# Shaping a nanobody against a Pontiella MPN domain

The target is an MPN domain-containing protein from Pontiella, possibly one domain of a longer chain.

Target sequence: MVLRLETELMVRESEIDGTLITSPEHVENCLGELKSAAQECFCLLAINAKQRLIEKHIVSLGTLTSALVHPREVFRCLLMCSAASVILVHNHPSGDPAPSAEDIKITRQLVSAGEIMGIKVLDHVILGETALSLREAGLVKF

The site is mostly loops: a stretch from Asp17 to Ser23, a polar patch of Lys50, Gln51 and Arg52, and a region around Leu122 and Asp123. Helices and strands add residues such as Pro24, Ile87 and Arg135.

The binder is a nanobody, numbered sequentially along its chain.

Starting sequence: QVQLVESGGGLVQVGGSLRLSCVVSGSVSSDEIMGWYRQAPGKRREMVADITSDGSAYYAGSVKGRFTISRDNAKKTSYLQMNNVKPEDTGVYYCRLGGYIGYWGQGTQVTVSS

Computed backbone of the complex, before any changes:
């Protein structure tokens, strides 16, 4: 018996002339429009293996819950654009960038899922009047 | 502890050349992206060039064709060759190691005089 496996690997090499993001302030500048949004928006900054920003995704609108920001949906977006890592971003319309308990919970879930998926979650930046990085604040271990 | 030490800065005449070096010490992967940034007085820090471990280089439009970034992975060193310098190239030049998660050097002053 001869078992033939025909595998056609379509390697799409995308030329990405994306920005190298080096700080939470740079994240804030990339997504400044979120600061004026009337609702909470959860956004992904997808980053490739050469550490370049390749896509911005809005995953959900409205109050953050684990049902709206589920690892399944987040990583579907990231796999579709071939991300190697991601920065999580959302805004607080109140202007106070301090994370809620749910923000922390969702962040930890996504960090854990990223470790399994091989797509590292680098930070979660909350946009209020100022930007707060959960990584820099030591609020979540990434 | 990771340390980045820039050298080679100084005074250079318009149209001249200068070569900056950045040596990385400490326990870090040689696979990290290396880069050069600069800050002119009264301006924010801006990217000048960066280079991946496989040698792919990227440049700001303002320096393309005049500056060349290179690296020596065995020595953990990056170089910025600055040719045909202009007054607007004046500033503090910072070495960077890494992307979002990374390290900065202390900076080296480059001053272009007429």
């Amino acid at each position: 018996m001869v078992l033939r496996l025909e595998t056609e690997l379509m390697v799409r090499e995308s030329e990405i002339d994306g920005t190298l993001i080096t700080s939470p302030e740079h994240v804030e500048n990339c997504l400044g429009e979120l600061k004026s949004a009337a609702q909470e928006c959860f956004c992904l900054l997808a980053i490739n293996a050469k550490q370049r920003l390749i896509e911005k995704h809005i995953v959900s609108l409205g109050t953050l819950t684990s049902a709206l920001v589920h690892p399944r949906e987040v990583f579907r977006c990231l796999l579709m654009c071939s991300a190697a890592s991601v920065i999580l971003v959302h805004n607080h319309p109140s202007g106070d960038p301090a994370p809620s308990a749910e923000d922390i919970k969702i962040t930890r879930q996504l960090v854990s899922a990223g470790e399994i998926m091989g797509i590292k979650v680098l930070d979660h930046v909350i946009l209020g009047e100022t930007a707060l990085s959960l990584r820099e604040a030591g609020l979540v271990k990434f | 502890q990771v340390q980045l030490v820039e050298s080679g800065g100084g005074l250079v005449q318009v149209g001249g050349s200068l070569r900056l070096s950045c040596v990385v010490s400490g326990s870090v992967s040689s696979d990290e992206i290396m880069g050069w940034y600069r800050q002119a007085p009264g301006k924010r820090r801006e990217m000048v060039a960066d280079i991946t471990s496989d040698g792919s280089a990227y440049y700001a439009g303002s320096v393309k064709g005049r500056f060349t970034i290179s690296r020596d992975n065995a020595k953990k060193t990056s170089y910025l060759q600055m040719n045909n310098v202009k007054p607007e190239d004046t500033g503090v030049y910072y070495c960077r190691l890494g992307g979002y998660i990374g390290y900065w050097g202390q900076g080296t002053q480059v001053t272009v005089s007429s």

Every structure and binding outcome here is a computer prediction, with nothing measured. At each step, a script makes substitutions in the template, meaning the best design so far, and the variant is compared with it.

## CDR3 and the surface around Leu122

Step 1 changes Ile101 to Leu in CDR3, and predicted binding is unaffected. Isoleucine rests against the target's Arg135, while leucine also reaches its Leu122. The extra hydrophobic contact brings no clear benefit, so the template stays.

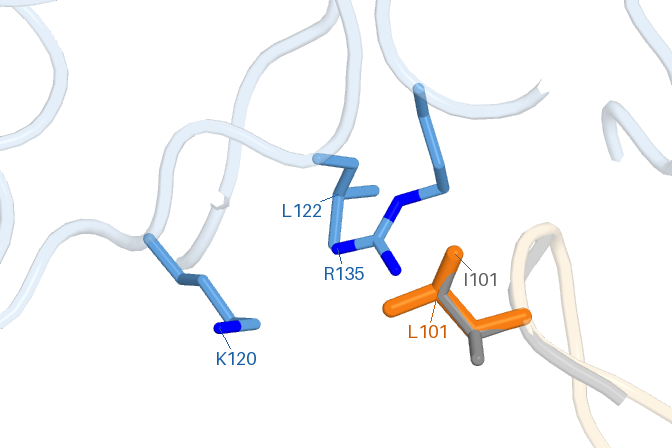
Ile101 to Leu near the target's Lys120, Leu122 and Arg135, with the old side chain gray, the new one orange and target residues blue. Throughout, dashed lines are the polar contacts of just the one model drawn; the discussion ignores those that don't recur across predictions.

Step 2 pairs Asp54 to Asn with Tyr100 to Lys, and the result is a large predicted loss. In the template, Asp54 of CDR2 only grazes the target's Lys50. Tyr100 nestles among the target's Ile21, Thr22, Ser23, Pro24, Ile87, Leu122 and Asp123, hydrogen bonding to Asp123 and, backbone to backbone, to Ile21. The variant has no reliable pose. Losing the ring is the likelier cause, though this pair cannot establish that.

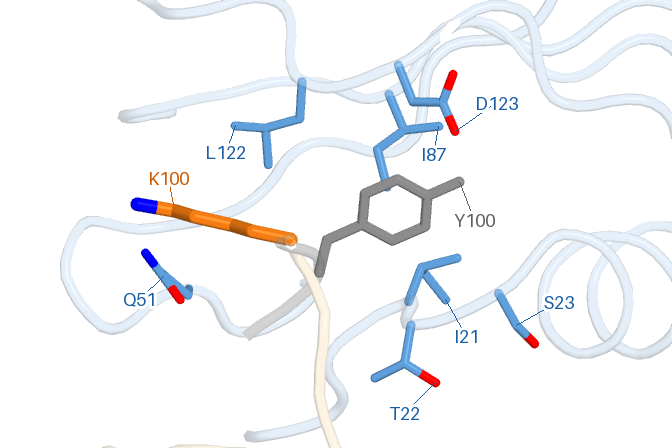
Tyr100 to Lys, with target residues including Ile21, Ile87, Leu122 and Asp123.

Step 3 tries Tyr100 to Gly with Ile101 to Lys, and the modelled interface comes out far worse. Again, no convincing placement emerges. Glycine would vacate the space the ring fills, and lysine would bring positive charge toward the target's Arg135. Either could hurt, and neither is kept.

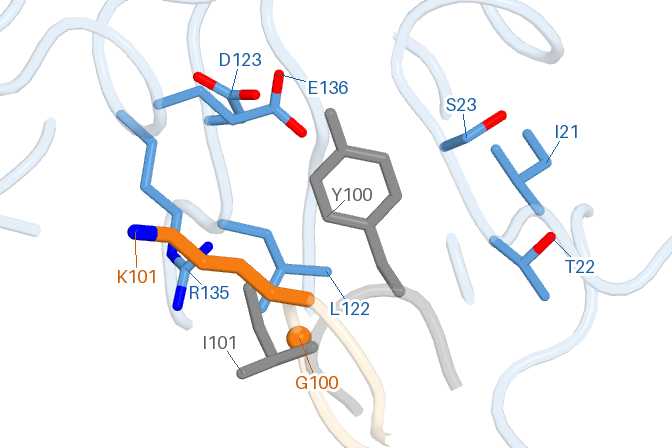
Tyr100 to Gly and Ile101 to Lys, laid onto the template's pose near the target's Ile21, Leu122, Asp123 and Arg135.

## The contacts at Arg52, Thr22 and Gln51

Step 4, Thr52 to Asn with Arg96 to Lys, gives a gain in predicted affinity. In CDR2, threonine merely brushes the target's Lys50, whereas asparagine hydrogen bonds to its Arg52. An amide oxygen is a natural partner for arginine. In CDR3, Lys96 lies against the target's Thr22 as Arg96 did.

Elsewhere, the binder's Ile33, Tyr37 and Arg44 pick up contacts with the target's Gln51, Thr22 and Asn29, respectively. Neither substitution can be credited alone, and both enter the template.

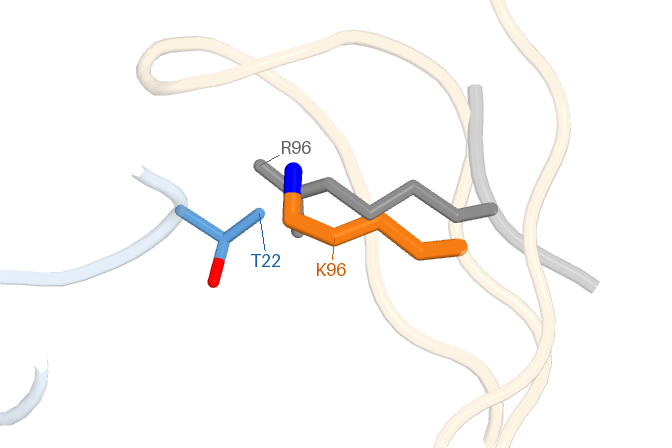
Arg96 to Lys beside the target's Thr22.

Step 5 changes Gly99 to Arg, and the predicted binding outlook is strongly negative. The backbone of this CDR3 glycine hydrogen bonds to the target's Gln51, but with arginine no trustworthy pose is found. A long side chain may crowd the approach, or the loop may need glycine's flexibility. Glycine stays.

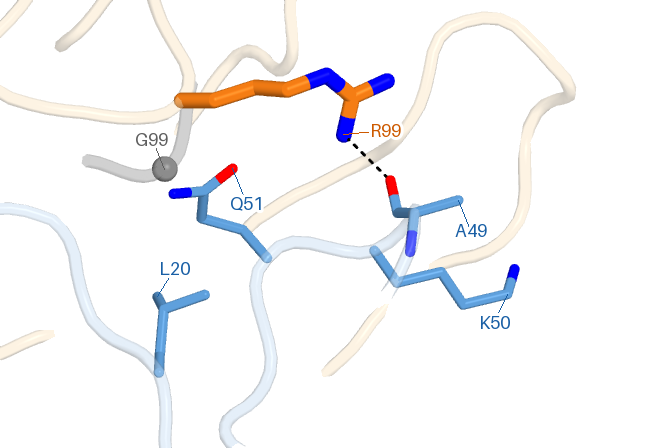
Gly99 to Arg near the target's Leu20, Lys50 and Gln51.

In step 6, with Gly98 to Tyr and Gly99 to Glu, predicted binding suffers badly. Gly98 had only skimmed the target's Leu20 and Gln51, beside the backbone bond from Gly99. The variant cannot be placed with confidence, so there are no new contacts to read. Two added side chains may be more than this stretch accommodates, and both are dropped.

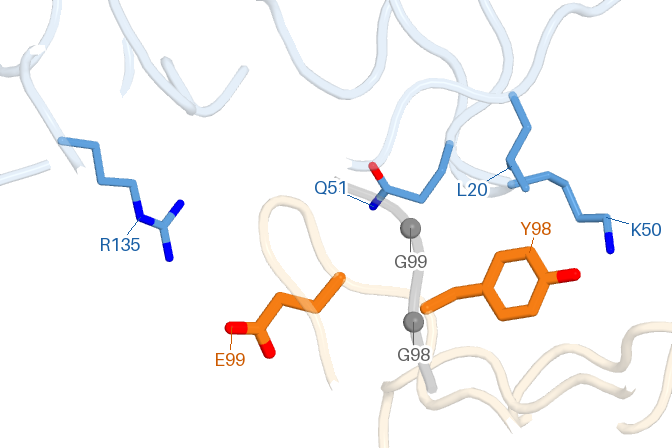
Gly98 to Tyr and Gly99 to Glu near the target's Leu20, Lys50, Gln51 and Arg135.

## CDR2 facing Asp17 and Arg52

Step 7 examines Tyr58 to His with Ile101 to Leu, and finds a predicted gain over the template. Tyr58 simply leans on the target's Arg52. Histidine, whose ring nitrogens can donate and accept hydrogen bonds, bonds to both Arg52 and Asp17 of the target and also sits against Asp17.

Leu101 again adds a contact with the target's Leu122. Since it was neutral alone in the starting design, histidine is the likelier source of the gain. Both are carried forward.

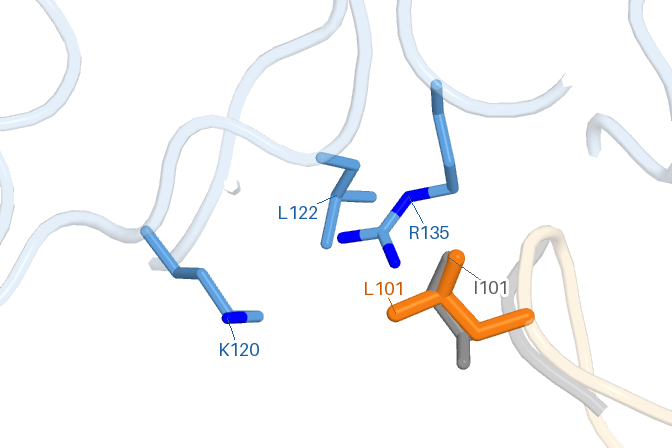
Ile101 to Leu with the target's Lys120, Leu122 and Arg135.

Step 8 changes the binder's Ile51 to Thr, and the modelled interface is about as good as before. Neither residue keeps up a contact with the target, which probably explains the indifference. Isoleucine remains.

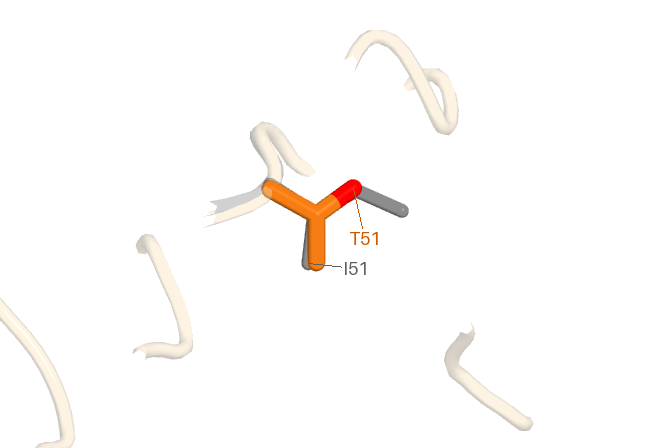
Ile51 to Thr, with no target residue close enough to draw.

Step 9, Asp50 to Gln, brings a loss in predicted affinity. The binder's aspartate forms a salt bridge with the target's Arg52. Glutamine hydrogen bonds to that arginine and touches the target's Leu20, but has no charge to offer. The binder's His58 also loses its bond to Arg52, and its Arg44 comes near the like-charged Lys35 of the target. The charge pair appears to be worth more than a neutral hydrogen bond, and Asp50 stays.

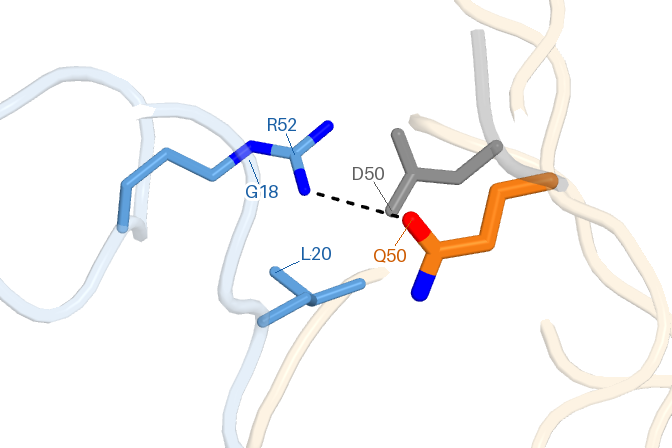
Asp50 to Gln with the target's Gly18, Leu20 and Arg52.

## Along the Asp17 to Ser23 loop

Step 10 makes Tyr100 to Lys on its own, and the outlook for modelled binding is very poor. The tyrosine's broad contacts and its bonds to the target's Ile21 and Asp123 give way to no dependable pose. This substitution is therefore enough to cause a loss like that in step 2. Lysine could in principle pair with Asp123, but a thin, charged chain is probably a poor replacement for a ring among hydrophobic neighbors. The template keeps tyrosine.

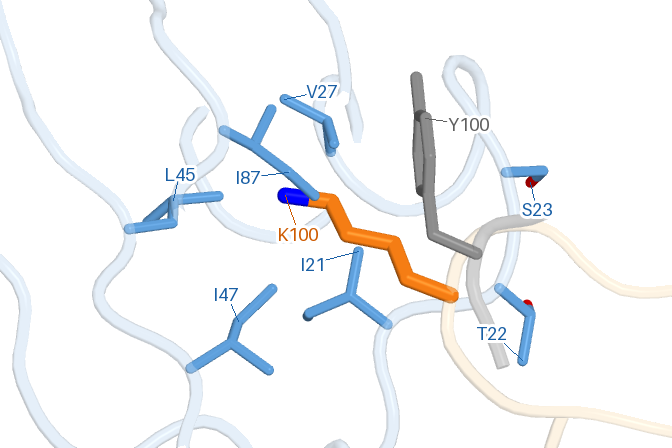
Tyr100 to Lys, laid onto the template's pose among target residues including Ile21, Thr22, Ser23 and Ile87.

With step 11, Ile33 to Pro in CDR1, predicted binding improves. In the current template, isoleucine's steady contact is with the target's Leu20. Proline keeps that and adds Gln51, while the binder's Asp50 now meets Leu20 as well. The compact ring may allow a closer fit, and may also stiffen the loop. Pro33 joins the template.

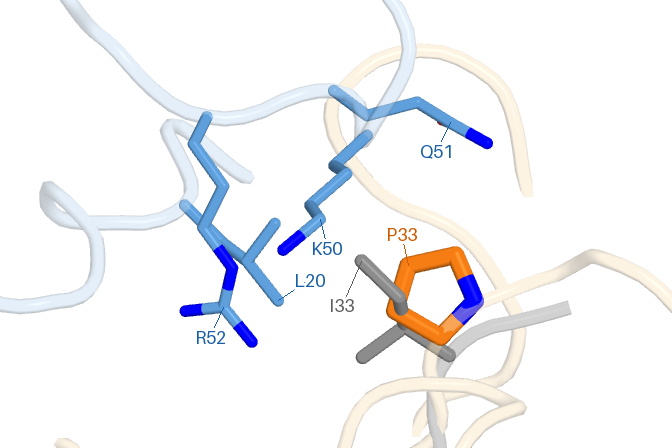
Ile33 to Pro near the target's Leu20, Lys50, Gln51 and Arg52.

Step 12 tests His58 to Tyr with Lys96 to Tyr, and the prediction is a loss relative to the template. Tyr58 rests on the target's Arg52 without histidine's hydrogen bonds, and the binder's Asn52 loses a bond it had been making to Asp17. Tyr96 still touches the target's Thr22, but the binder's Tyr37 no longer does.

New contacts, including a salt bridge from the binder's Asp54 to the target's Lys50, do not compensate. The result fits step 7, although Tyr96 may share the blame. Neither substitution is retained.

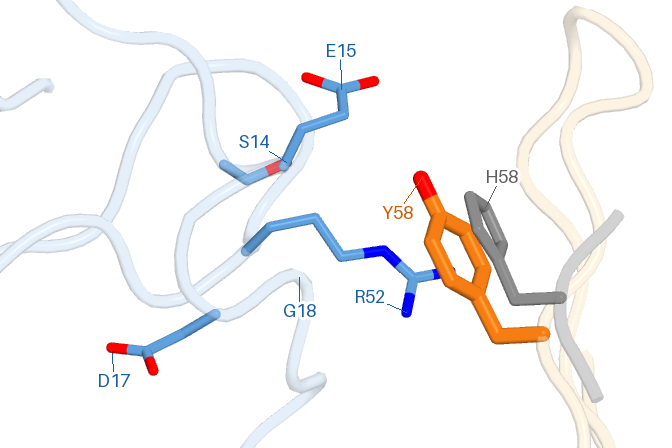
His58 to Tyr near the target's Glu15, Asp17 and Arg52.

## CDR3 between Gln51 and Arg135

Step 13 changes Leu101 to Met, and the modelled interface is roughly equal to the template's. Methionine keeps the contact with the target's Arg135 and gives up Leu122. As in step 1, touching Leu122 from here seems optional. Leucine stays.

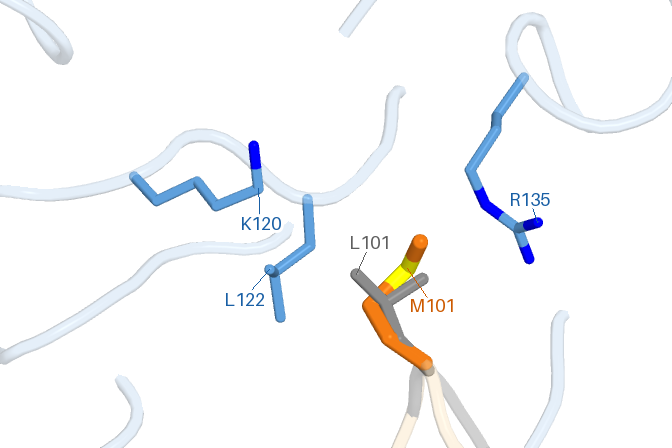
Leu101 to Met near the target's Lys120, Leu122 and Arg135.

Step 14, Gly99 to Glu alone, produces a large drop in predicted affinity. The backbone bond to the target's Gln51 survives, and the new side chain lies against that residue. Further along, the binder's Leu101 leaves the target's Leu122, touches Glu136 and forms a backbone bond with Thr22.

These contacts do not explain so large a loss. Since arginine also fared badly, the trouble is probably the removal of glycine rather than the sign of the charge. The substitution is discarded.

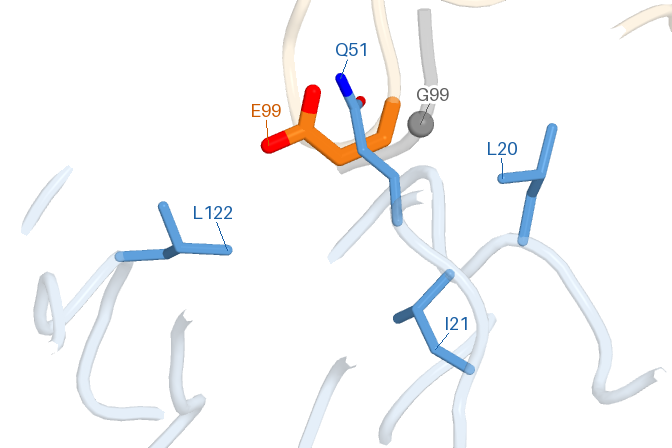
Gly99 to Glu with the target's Leu20, Ile21, Gln51 and Leu122.

For step 15, Leu101 to Thr, the predicted binding outlook is neutral. Threonine touches the target's Leu122 and Arg135 just as leucine does, despite being smaller and more polar. The position seems tolerant, and the template is unchanged.

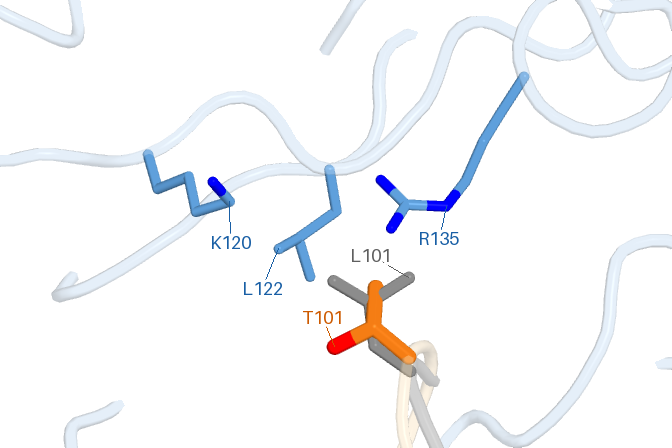
Leu101 to Thr beside the target's Lys120, Leu122 and Arg135.

In step 16, with Ser56 to Tyr and Gly99 to Pro, predicted binding suffers heavily. CDR2 position 56 stays peripheral, exchanging a glancing contact with the target's Asp17 for one with Arg52. Proline touches the target's Gln51 but loses glycine's backbone bond to it. The binder's Glu32 and Asn52 also lose their bonds to the target's Gln51 and Asp17, respectively.

Proline is rigid and has no backbone NH, which makes it the main suspect, though it is not tested alone. Neither substitution is kept.

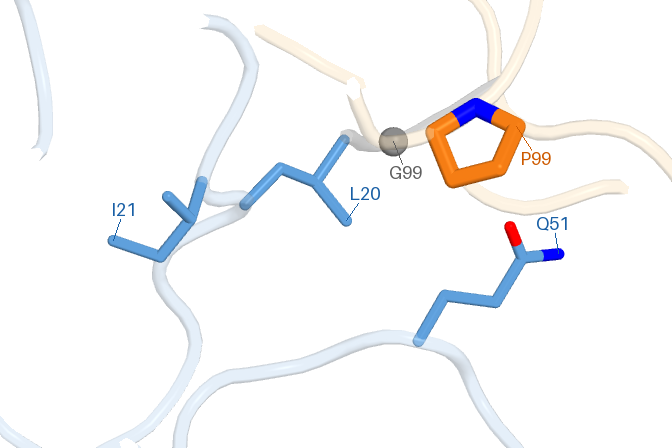
Gly99 to Pro near the target's Leu20, Ile21 and Gln51.

## What this target wants

The best design is the template from step 11, carrying Ile33 to Pro, Thr52 to Asn, Tyr58 to His, Arg96 to Lys and Ile101 to Leu. It is predicted to bind far better than the starting nanobody, with a confidently modelled interface.

Final sequence: QVQLVESGGGLVQVGGSLRLSCVVSGSVSSDEPMGWYRQAPGKRREMVADINSDGSAHYAGSVKGRFTISRDNAKKTSYLQMNNVKPEDTGVYYCKLGGYLGYWGQGTQVTVSS

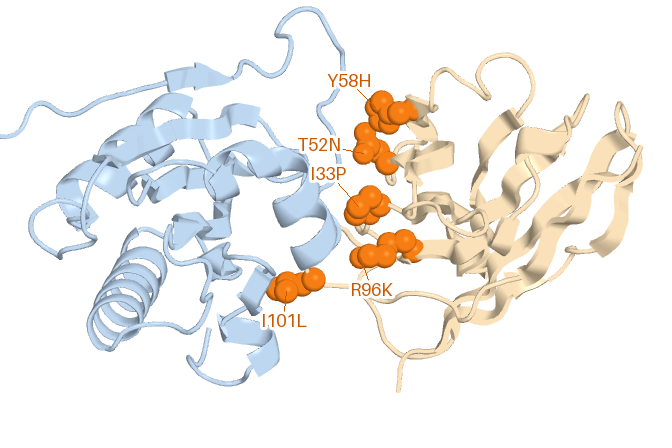
The final complex, with the target pale blue, the binder pale orange and side chains that differ from the start as orange spheres.

In CDR3, the predictions favor Tyr100, with its ring against the target's Ile21, Pro24, Ile87 and Leu122 and a hydrogen bond to Asp123. Beside it they favor Gly99, whose backbone bonds to the target's Gln51. Position 101 is more forgiving, with isoleucine, leucine, methionine and threonine all serving.

In CDR2, they favor a negative charge at position 50 for the target's Arg52, supported by compact hydrogen-bonding residues, Asn52 and His58, that each link the target's Asp17 and Arg52. In CDR1, they favor Pro33 against the target's Leu20 and Gln51. The binder's Lys96, Tyr37 and Trp104 gather around the target's Thr22, though their separate contributions are untested.

The predictions argue against replacing Tyr100, adding a side chain at position 99 or neutralizing Asp50, even when the variant picks up new contacts elsewhere.